Recognition of a Bacterial Restriction Endonuclease by an Antibody Fv

An aspartate on a helix of this bacterial restriction endonuclease stood out in the binding site, its negative charge surrounded by lysines and polar groups from both chains of an antibody Fv. All structures described here were computed rather than measured, and each effect on binding was inferred from the modelled interface.

Target: MQELVSGILKGMGYKTLISPKGADRGKDIIASPDGLGLENPKIMVEVKHRTNTTMGSQEIRSFLGGLRSGDKGLYVSTGGYSKDARYEAERANIPITLIDLEMLVRLIIQHYDNFDSDTRALIPLKKIYWPV

Starting Fv: VH: QVQLVQSGAEVVKPGASVKVSCKASGYDILPDTIHWVRQAPGQGLEWIGSILALFDAANYAQKFQGRATLTVDTSISTAYMELSRLRSDDTAVYYCTRKETDLRPSYYVWGKGTTVTVSS VL: DIVMTQTPLSLSVTPGQPASISCKSSQSLLRSNGITNLSWYLQKPGQSPQSLIYKVSNRASGVPDRFSGSGSGTDFTLKISRVEAEDVGVYYCGQERLHSLTFGSGTKVEIK

Structure prediction before any mutation:
Amino acid sequence: MQELVSGILKGMGYKTLISPKGADRGKDIIASPDGLGLENPKIMVEVKHRTNTTMGSQEIRSFLGGLRSGDKGLYVSTGGYSKDARYEAERANIPITLIDLEMLVRLIIQHYDNFDSDTRALIPLKKIYWPV
Amino acid sequence: QVQLVQSGAEVVKPGASVKVSCKASGYDILPDTIHWVRQAPGQGLEWIGSILALFDAANYAQKFQGRATLTVDTSISTAYMELSRLRSDDTAVYYCTRKETDLRPSYYVWGKGTTVTVSS
Amino acid sequence: DIVMTQTPLSLSVTPGQPASISCKSSQSLLRSNGITNLSWYLQKPGQSPQSLIYKVSNRASGVPDRFSGSGSGTDFTLKISRVEAEDVGVYYCGQERLHSLTFGSGTKVEIK
Repeated sequence: MQELVSGILKGMGYKTLISPKGADRGKDIIASPDGLGLENPKIMVEVKHRTNTTMGSQEIRSFLGGLRSGDKGLYVSTGGYSKDARYEAERANIPITLIDLEMLVRLIIQHYDNFDSDTRALIPLKKIYWPV
Repeated sequence: QVQLVQSGAEVVKPGASVKVSCKASGYDILPDTIHWVRQAPGQGLEWIGSILALFDAANYAQKFQGRATLTVDTSISTAYMELSRLRSDDTAVYYCTRKETDLRPSYYVWGKGTTVTVSS
Repeated sequence: DIVMTQTPLSLSVTPGQPASISCKSSQSLLRSNGITNLSWYLQKPGQSPQSLIYKVSNRASGVPDRFSGSGSGTDFTLKISRVEAEDVGVYYCGQERLHSLTFGSGTKVEIK
């Protein structure tokens, strides 16, 4: 999942760095125009692939706690978000966007043509299905 | 099907600025890239730039760099194109366009266009 | 920048006869990922452009099978097997690369 999200961000025109195993700061991916995180905006990404588990406000607060002024947050949860999680994101002082499974599929379709071959191999377009 | 609804015709003086809107009512444009394209009377299509709504990140054709400003307001699913220091050769129809992301094949959907007339 | 060259600039066709439009790019449109984002658009009189063909040869939804696209690399062709009155307008080829669009100069198709 992290490799797929990284590939999507690359297809959107960003360079990415996937955090090594044991990301204690709650960030799985760093995306930026330069790929080093030195240019703004630095996009800090968390990925949760738990289809039966919604993310609550605690998960969102924990992620926000690791961000700095000038950062943008991107949280991806295939299990979605509680109302409290969405409220926490809306009131945050640092911009954060919450991506659920439906939105993730839309990002894949919209940017698929710009994916590199490795990313396209992870999810062939002919196998993509819309949420019902 | 979601349609792109553009703001109405504008008549402006040389040296002024114009801001055109493009709204996708009832649709979240967050995953989209919105392109802006213009067409002068009797002329072909000319790309102005694009904006990636998720990150509010714009790219411009070199000709428009420094004069065009693209923005989005995702809370109302609306993209904006502002063009400054207008000249008579900026008179054109201005279109927004995006890729269709529903179950249909990946191709562009176009707004109806906004006529901008730079009068002197 | 990529330059897209269309020929002819104007085409007058007897109804029911075929038409062919050429589009050439200044650089290969084949990307390292195997994608070629070459599209064809029709702008009917008084209307916005509308998609006809995407990725060289795929018809957009609702486009009749009398329209076909072909080509590779730098050379592309749109064919209309039997021109009908509703096909009148200006045809553009276009390409997308890294979120930018580039268009050909257009081919006006008229009925004799």

Antibody residues carry H: or L: for the heavy or light chain, and target residues have no prefix. Numbering is sequential along each chain and follows no antibody scheme.

That aspartate, Asp113, initially formed salt bridges with H:Lys99 and L:Lys55, while CDR-L1 hydrogen bonded to it and to neighboring Asn114 and Phe115. Nearby, H:Leu54 and H:Phe55 of CDR-H2 covered a largely hydrophobic patch including Leu9, Met12, Tyr14, Ile43 and Leu74. CDR-H1 lay along Met103, Arg106 and Leu107. Each design was compared with the baseline, the best sequence up to that point.

The first design introduced H:L30K in CDR-H1. Its predicted effect was positive, and it became the baseline. Leucine had touched Thr97 and Met103, whereas lysine kept only Met103, and L:Leu98 newly reached Gly13. Lysine can lay its hydrocarbon stem against methionine while leaving its charge in water, although the contacts alone did not explain the gain.

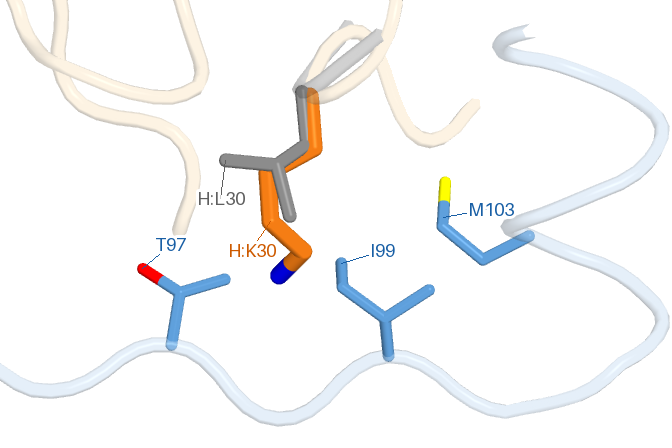
H:L30K near Thr97, Ile99 and Met103, with the old side chain gray, the new one orange and target residues blue. In every panel, a dashed line is a polar contact in that particular model; the text goes by what most predictions agree on, which may be fewer bonds.

L:R31T, in CDR-L1, was expected to reduce affinity. Arginine had hydrogen bonded to Asn114, but threonine made no lasting contact, probably because it was too short. New polar contacts from the heavy chain to Arg106 and Asp113 did not compensate.

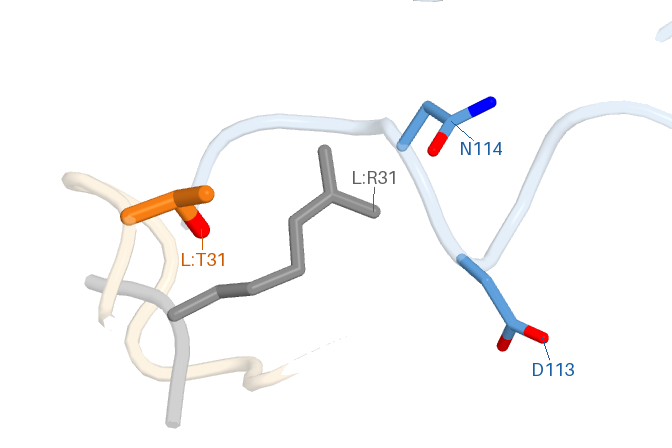
L:R31T beside Asp113 and Asn114.

With L:N37F, also in CDR-L1, the predicted effect was neutral, and the baseline stood. Asparagine only grazed Asp113 in the baseline model. Phenylalanine rested against it, but L:Ile35 lost contact with Arg120, so one contact may have offset the other.

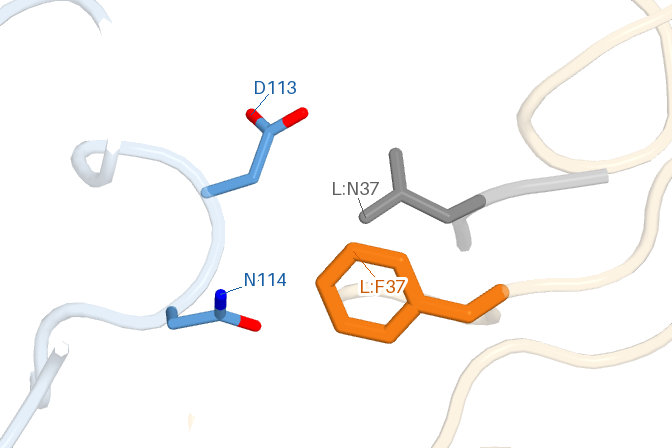
L:N37F beside Asp113 and Asn114.

H:D56E in CDR-H2 was expected to leave affinity essentially unchanged and was not retained. Both acids merely brushed Lys72. Lengthening the side chain produced no salt bridge, despite the opposite charge nearby.

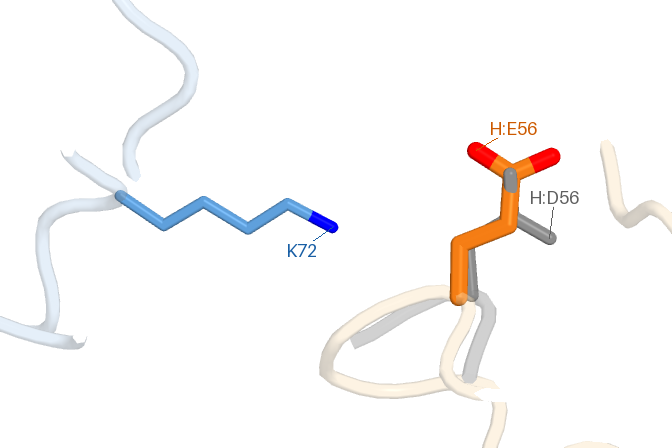
H:D56E near Lys72.

A design combining H:R98S and H:P105L in CDR-H3 had a strongly negative predicted effect. Arginine had only skimmed Gln110, and serine, proline and leucine all lacked persistent target contacts. Elsewhere, H:Leu54 shifted from Met12 toward Ile99 and Met103, and H:Phe55 lost Tyr14. The original residues may have supported loop shape, but their contributions could not be separated.

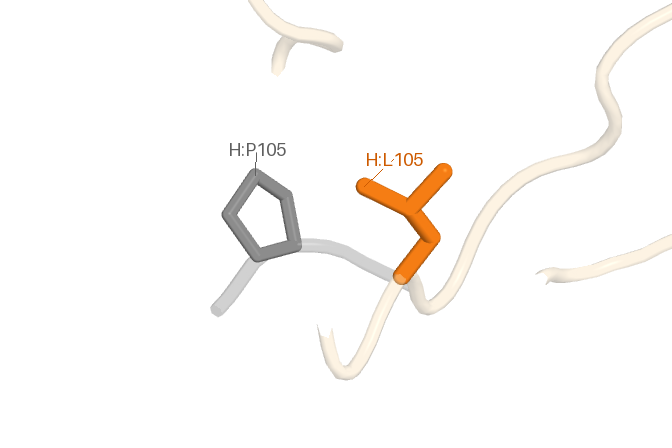
H:P105L, with the old binder laid onto the new pose and no target residue close enough to be drawn.

For L:N33Y in CDR-L1, the predicted effect was negative. Asparagine had hydrogen bonded to the backbone at Asp113 and Phe115. Tyrosine spread across the stretch from Asp113 to Asp116 and touched Arg120, but lost the bond to Phe115. A compact amide that satisfied the backbone apparently mattered more than broader coverage.

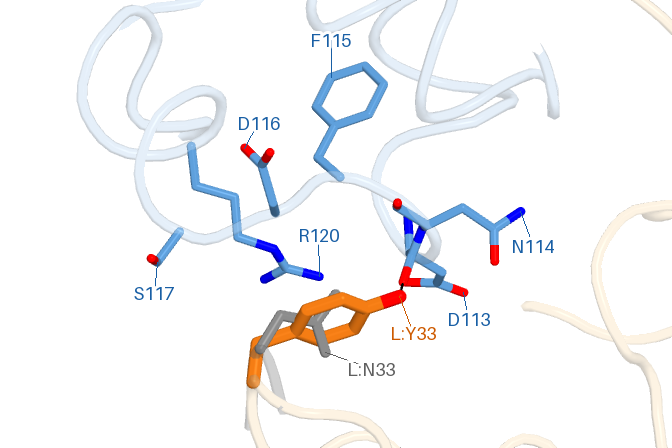
L:N33Y among Asp113, Asn114, Phe115, Asp116 and Arg120.

H:T101V and H:R104E, introduced together in CDR-H3, had no appreciable predicted effect and were left behind. Valine, similar in shape to threonine, stayed against Ile109 and Gln110 but lacked the hydroxyl that had bonded to Gln110. Glutamate gave up arginine's contact with Tyr129. Neither interaction appeared essential, though the mutations were not tested singly.

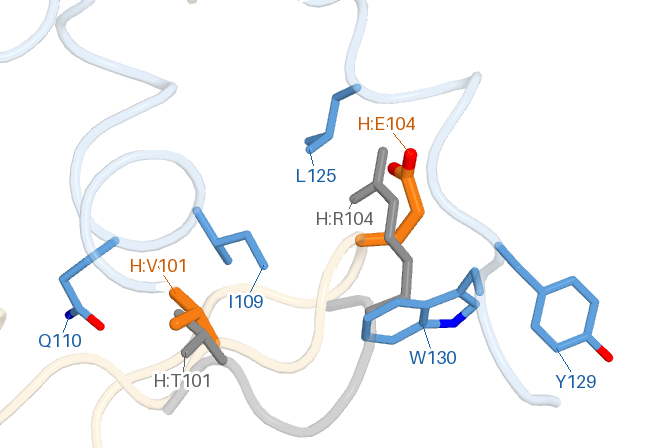
H:T101V and H:R104E near Ile109, Gln110 and Tyr129.

Mutation L:H99N in CDR-L3 was expected to reduce affinity. Histidine had lain against Met12 and hydrogen bonded to its backbone, whereas asparagine hardly reached it. H:Leu54 also lost Met12, and L:Leu98 lost Gly13. The amide could donate a hydrogen bond in principle, but seemed to lack the ring's reach and shape.

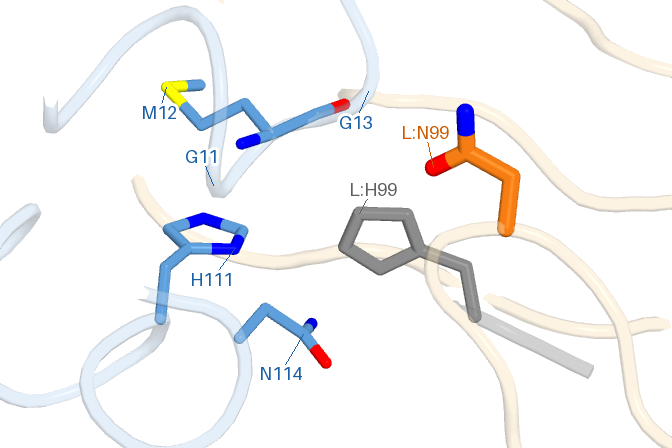
L:H99N near Met12 and Gly13.

The next design paired H:L52V in CDR-H2 with L:L98P in CDR-L3. It was expected to enhance affinity and became the baseline. Valine loosened leucine's contact with Met12, while proline kept Gly13 and added Asn114. L:His99 now met Gly13 and Tyr14, and L:Lys55 settled against Asp113. Proline's constrained backbone may have positioned CDR-L3, but this comparison could credit only the pair.

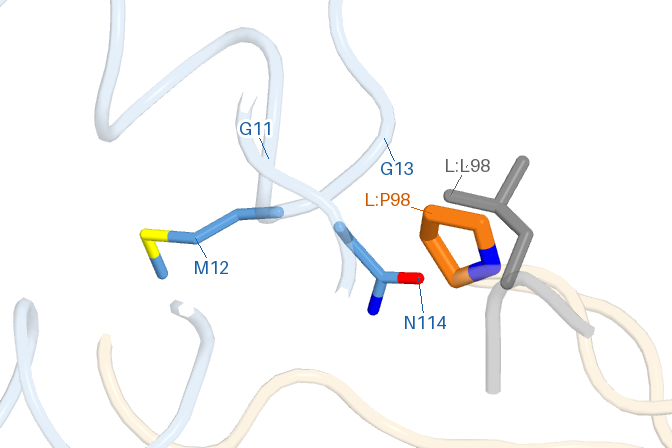
L:L98P near Met12, Gly13 and Asn114.

L:N37F was then tried on this new baseline, where its predicted effect was positive, and it was carried forward. The ring again rested against Asp113, replacing asparagine's glancing contacts with Asp113 and Asn114, while L:Pro98 lost Asn114. The contrast with its earlier neutral result suggested that the value of filling this space depended on the surrounding loops.

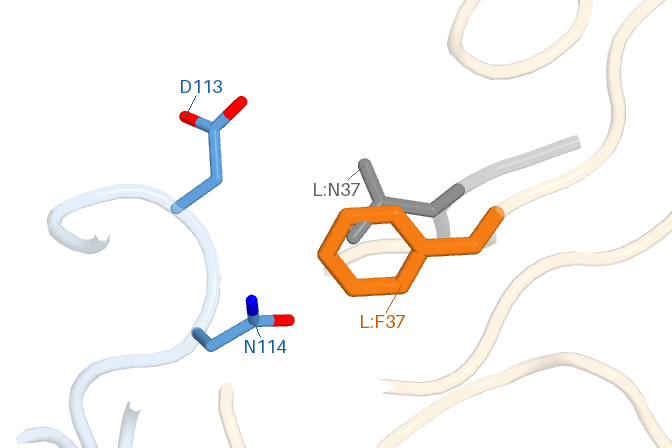
L:N37F in the later background, beside Asp113 and Asn114.

H:F55S in CDR-H2 was expected to reduce affinity sharply. Phenylalanine had nestled among Leu9, Tyr14, Ile43 and Leu74. Serine kept the main-chain hydrogen bond to Lys72 and formed another with Tyr14, but abandoned the aliphatic residues. L:His99 also lost its bond to Met12. A small polar group was evidently a poor exchange for filling this hydrophobic patch.

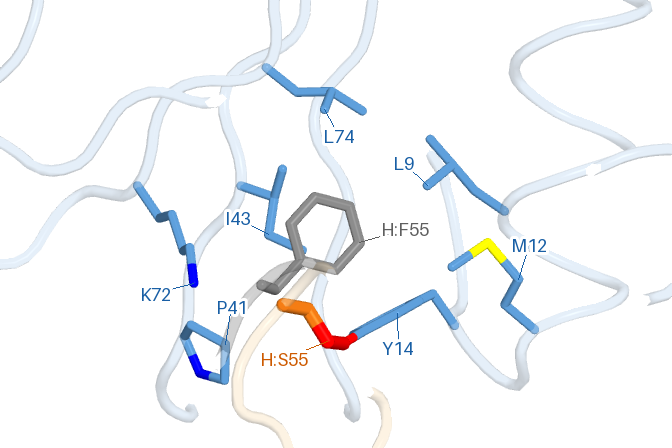
H:F55S among Leu9, Tyr14, Ile43, Lys72 and Leu74.

At the adjacent position, H:D56V had a neutral predicted effect and was not adopted. In this baseline, residue 56 bonded to Lys72 through its own backbone, which valine did equally well, although L:Ile35 lost Asp113. Together with the glutamate result, this suggested that the side chain mattered little.

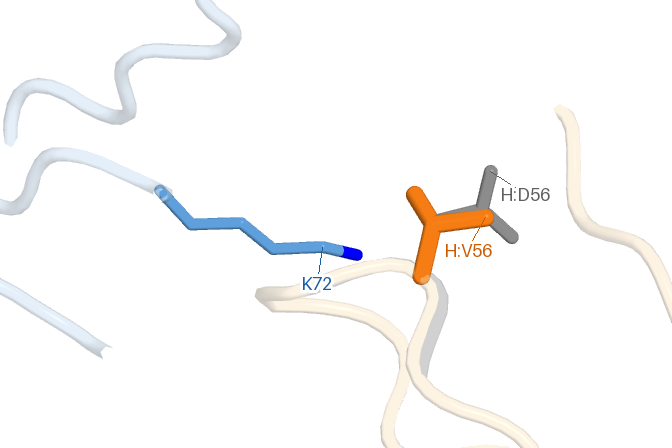
H:D56V near Lys72.

The predicted effect of L:H99G was negative. Removing the imidazole eliminated its hydrogen bond to the Met12 backbone and its close fit against Gly13 and Tyr14. H:Val52 made new contacts with Met12 and Tyr14, but H:Phe55 lost its bond to Lys72. As with asparagine, the smaller residue seemed unable to anchor CDR-L3.

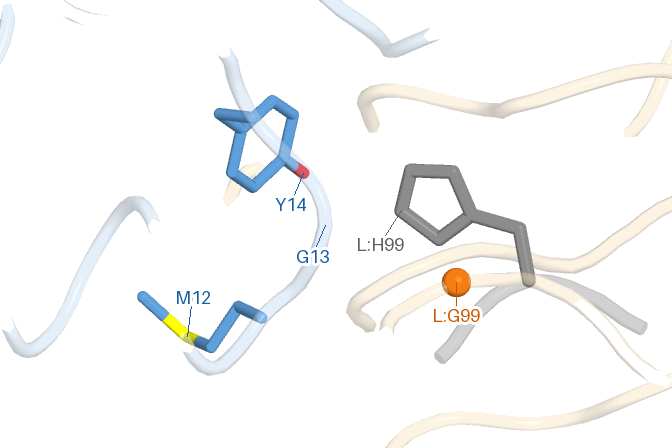
L:H99G near Met12, Gly13 and Tyr14.

Together, H:K30W and L:P98Q were expected to reduce affinity. Tryptophan extended beyond lysine's contact with Met103 to Arg106 and Leu107, but H:Pro31 lost those same residues, suggesting displacement rather than added coverage. Glutamine relinquished proline's contacts with Met12 and Gly13. Either mutation, or both, could have been responsible.

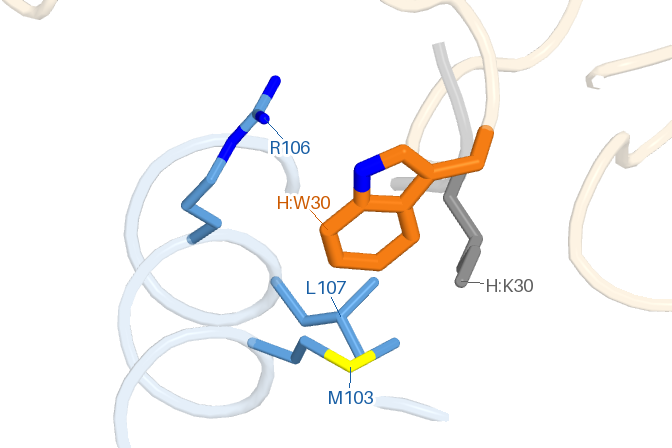
H:K30W against Met103, Arg106 and Leu107.

L:P98L alone restored the starting residue, and its predicted effect was strongly negative. Leucine failed to hold Met12 and Gly13 as proline had. L:His99 lost its hydrogen bond, H:Leu54 left Met12, and the H:Lys99 salt bridge to Asp113 disappeared. This isolated proline's importance in the current background and supported the inference that it organized the interface beyond its own contacts.

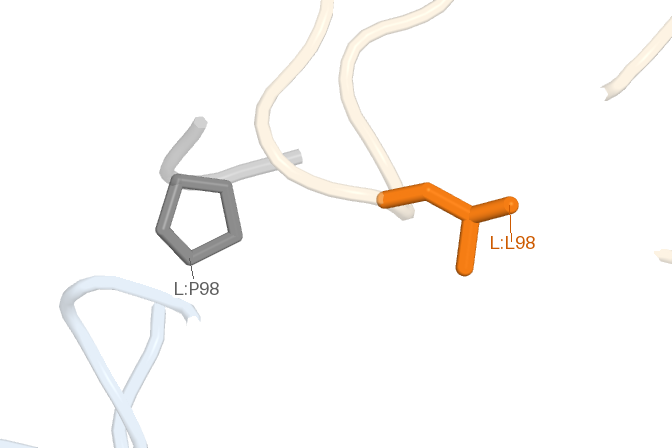
L:P98L, with the old binder laid onto the new pose and no target residue close enough to be drawn.

H:F55Y added only a hydroxyl, yet was expected to reduce affinity greatly. Tyrosine preserved phenylalanine's contacts, including the backbone bond to Lys72, and also touched Met12. The contacts therefore did not explain the result. One possibility was the cost of burying a hydroxyl in hydrophobic surroundings without a bonding partner.

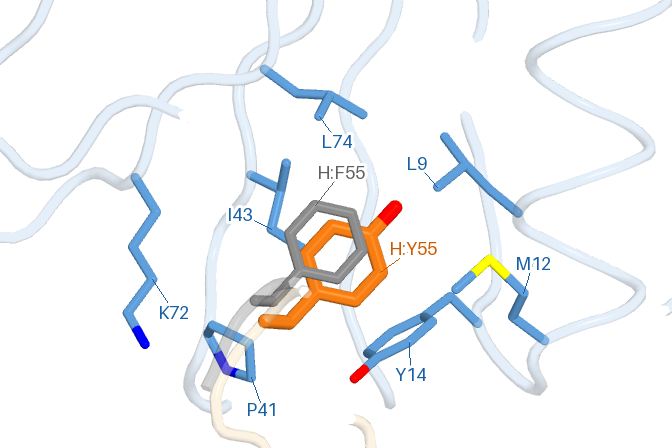
H:F55Y among Leu9, Met12, Tyr14, Ile43, Lys72 and Leu74.

For H:F55M, the predicted effect was negative, though less so than for serine or tyrosine. Methionine reached the same hydrophobic residues as phenylalanine, plus Met12, but the backbone bond to Lys72 was lost, as was the contact between H:Ala57 and Pro41. Taken together, the substitutions suggested that this patch preferred a nonpolar side chain, and a rigid ring over a flexible chain.

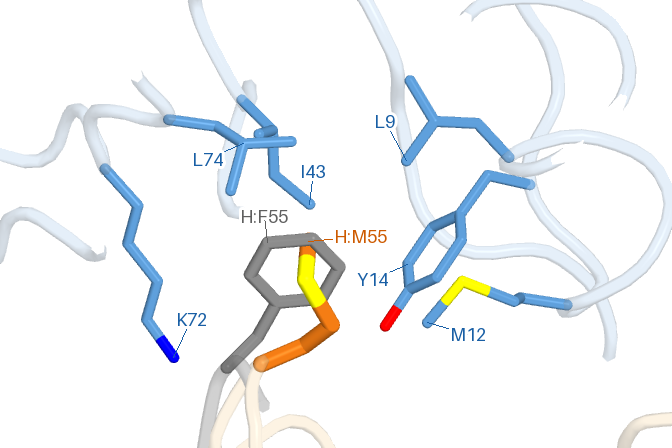
H:F55M among Leu9, Met12, Tyr14, Ile43, Lys72 and Leu74.

The best design overall carried H:L30K, H:L52V, L:N37F and L:L98P. It was expected to enhance affinity greatly relative to the starting Fv, and its interface was predicted with confidence.

Final Fv: VH: QVQLVQSGAEVVKPGASVKVSCKASGYDIKPDTIHWVRQAPGQGLEWIGSIVALFDAANYAQKFQGRATLTVDTSISTAYMELSRLRSDDTAVYYCTRKETDLRPSYYVWGKGTTVTVSS VL: DIVMTQTPLSLSVTPGQPASISCKSSQSLLRSNGITFLSWYLQKPGQSPQSLIYKVSNRASGVPDRFSGSGSGTDFTLKISRVEAEDVGVYYCGQERPHSLTFGSGTKVEIK

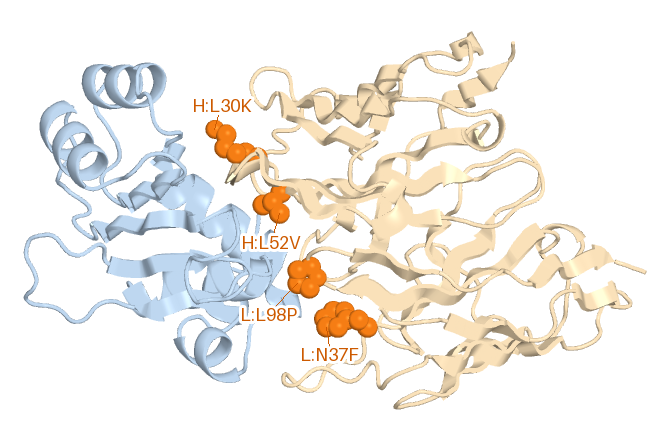
The final complex, with the target pale blue, the binder pale orange and side chains that differ from the start as orange spheres.

The predictions favored a binder that engaged both the hydrophobic patch and the polar region around Asp113. The patch called for phenylalanine at H:55, with H:Leu54 alongside. The Met12 to Tyr14 segment was best served by proline at L:98 and histidine at L:99. Around Asp113, the favored arrangement kept the salt bridges from H:Lys99 and L:Lys55, a long hydrogen bond donor at L:31, a compact amide at L:33 and, in the later background, phenylalanine at L:37. Lysine at H:30 and the neighboring H:Pro31 covered Met103, while H:56 tolerated acidic and nonpolar side chains alike.

The predictions disfavored polar or flexible replacements at H:55, shorter residues at L:31 and L:99, tyrosine at L:33, loss of proline at L:98, and the joint replacement of H:Arg98 and H:Pro105. Touching more of the target was not enough, and several larger side chains added contacts in designs expected to bind less well.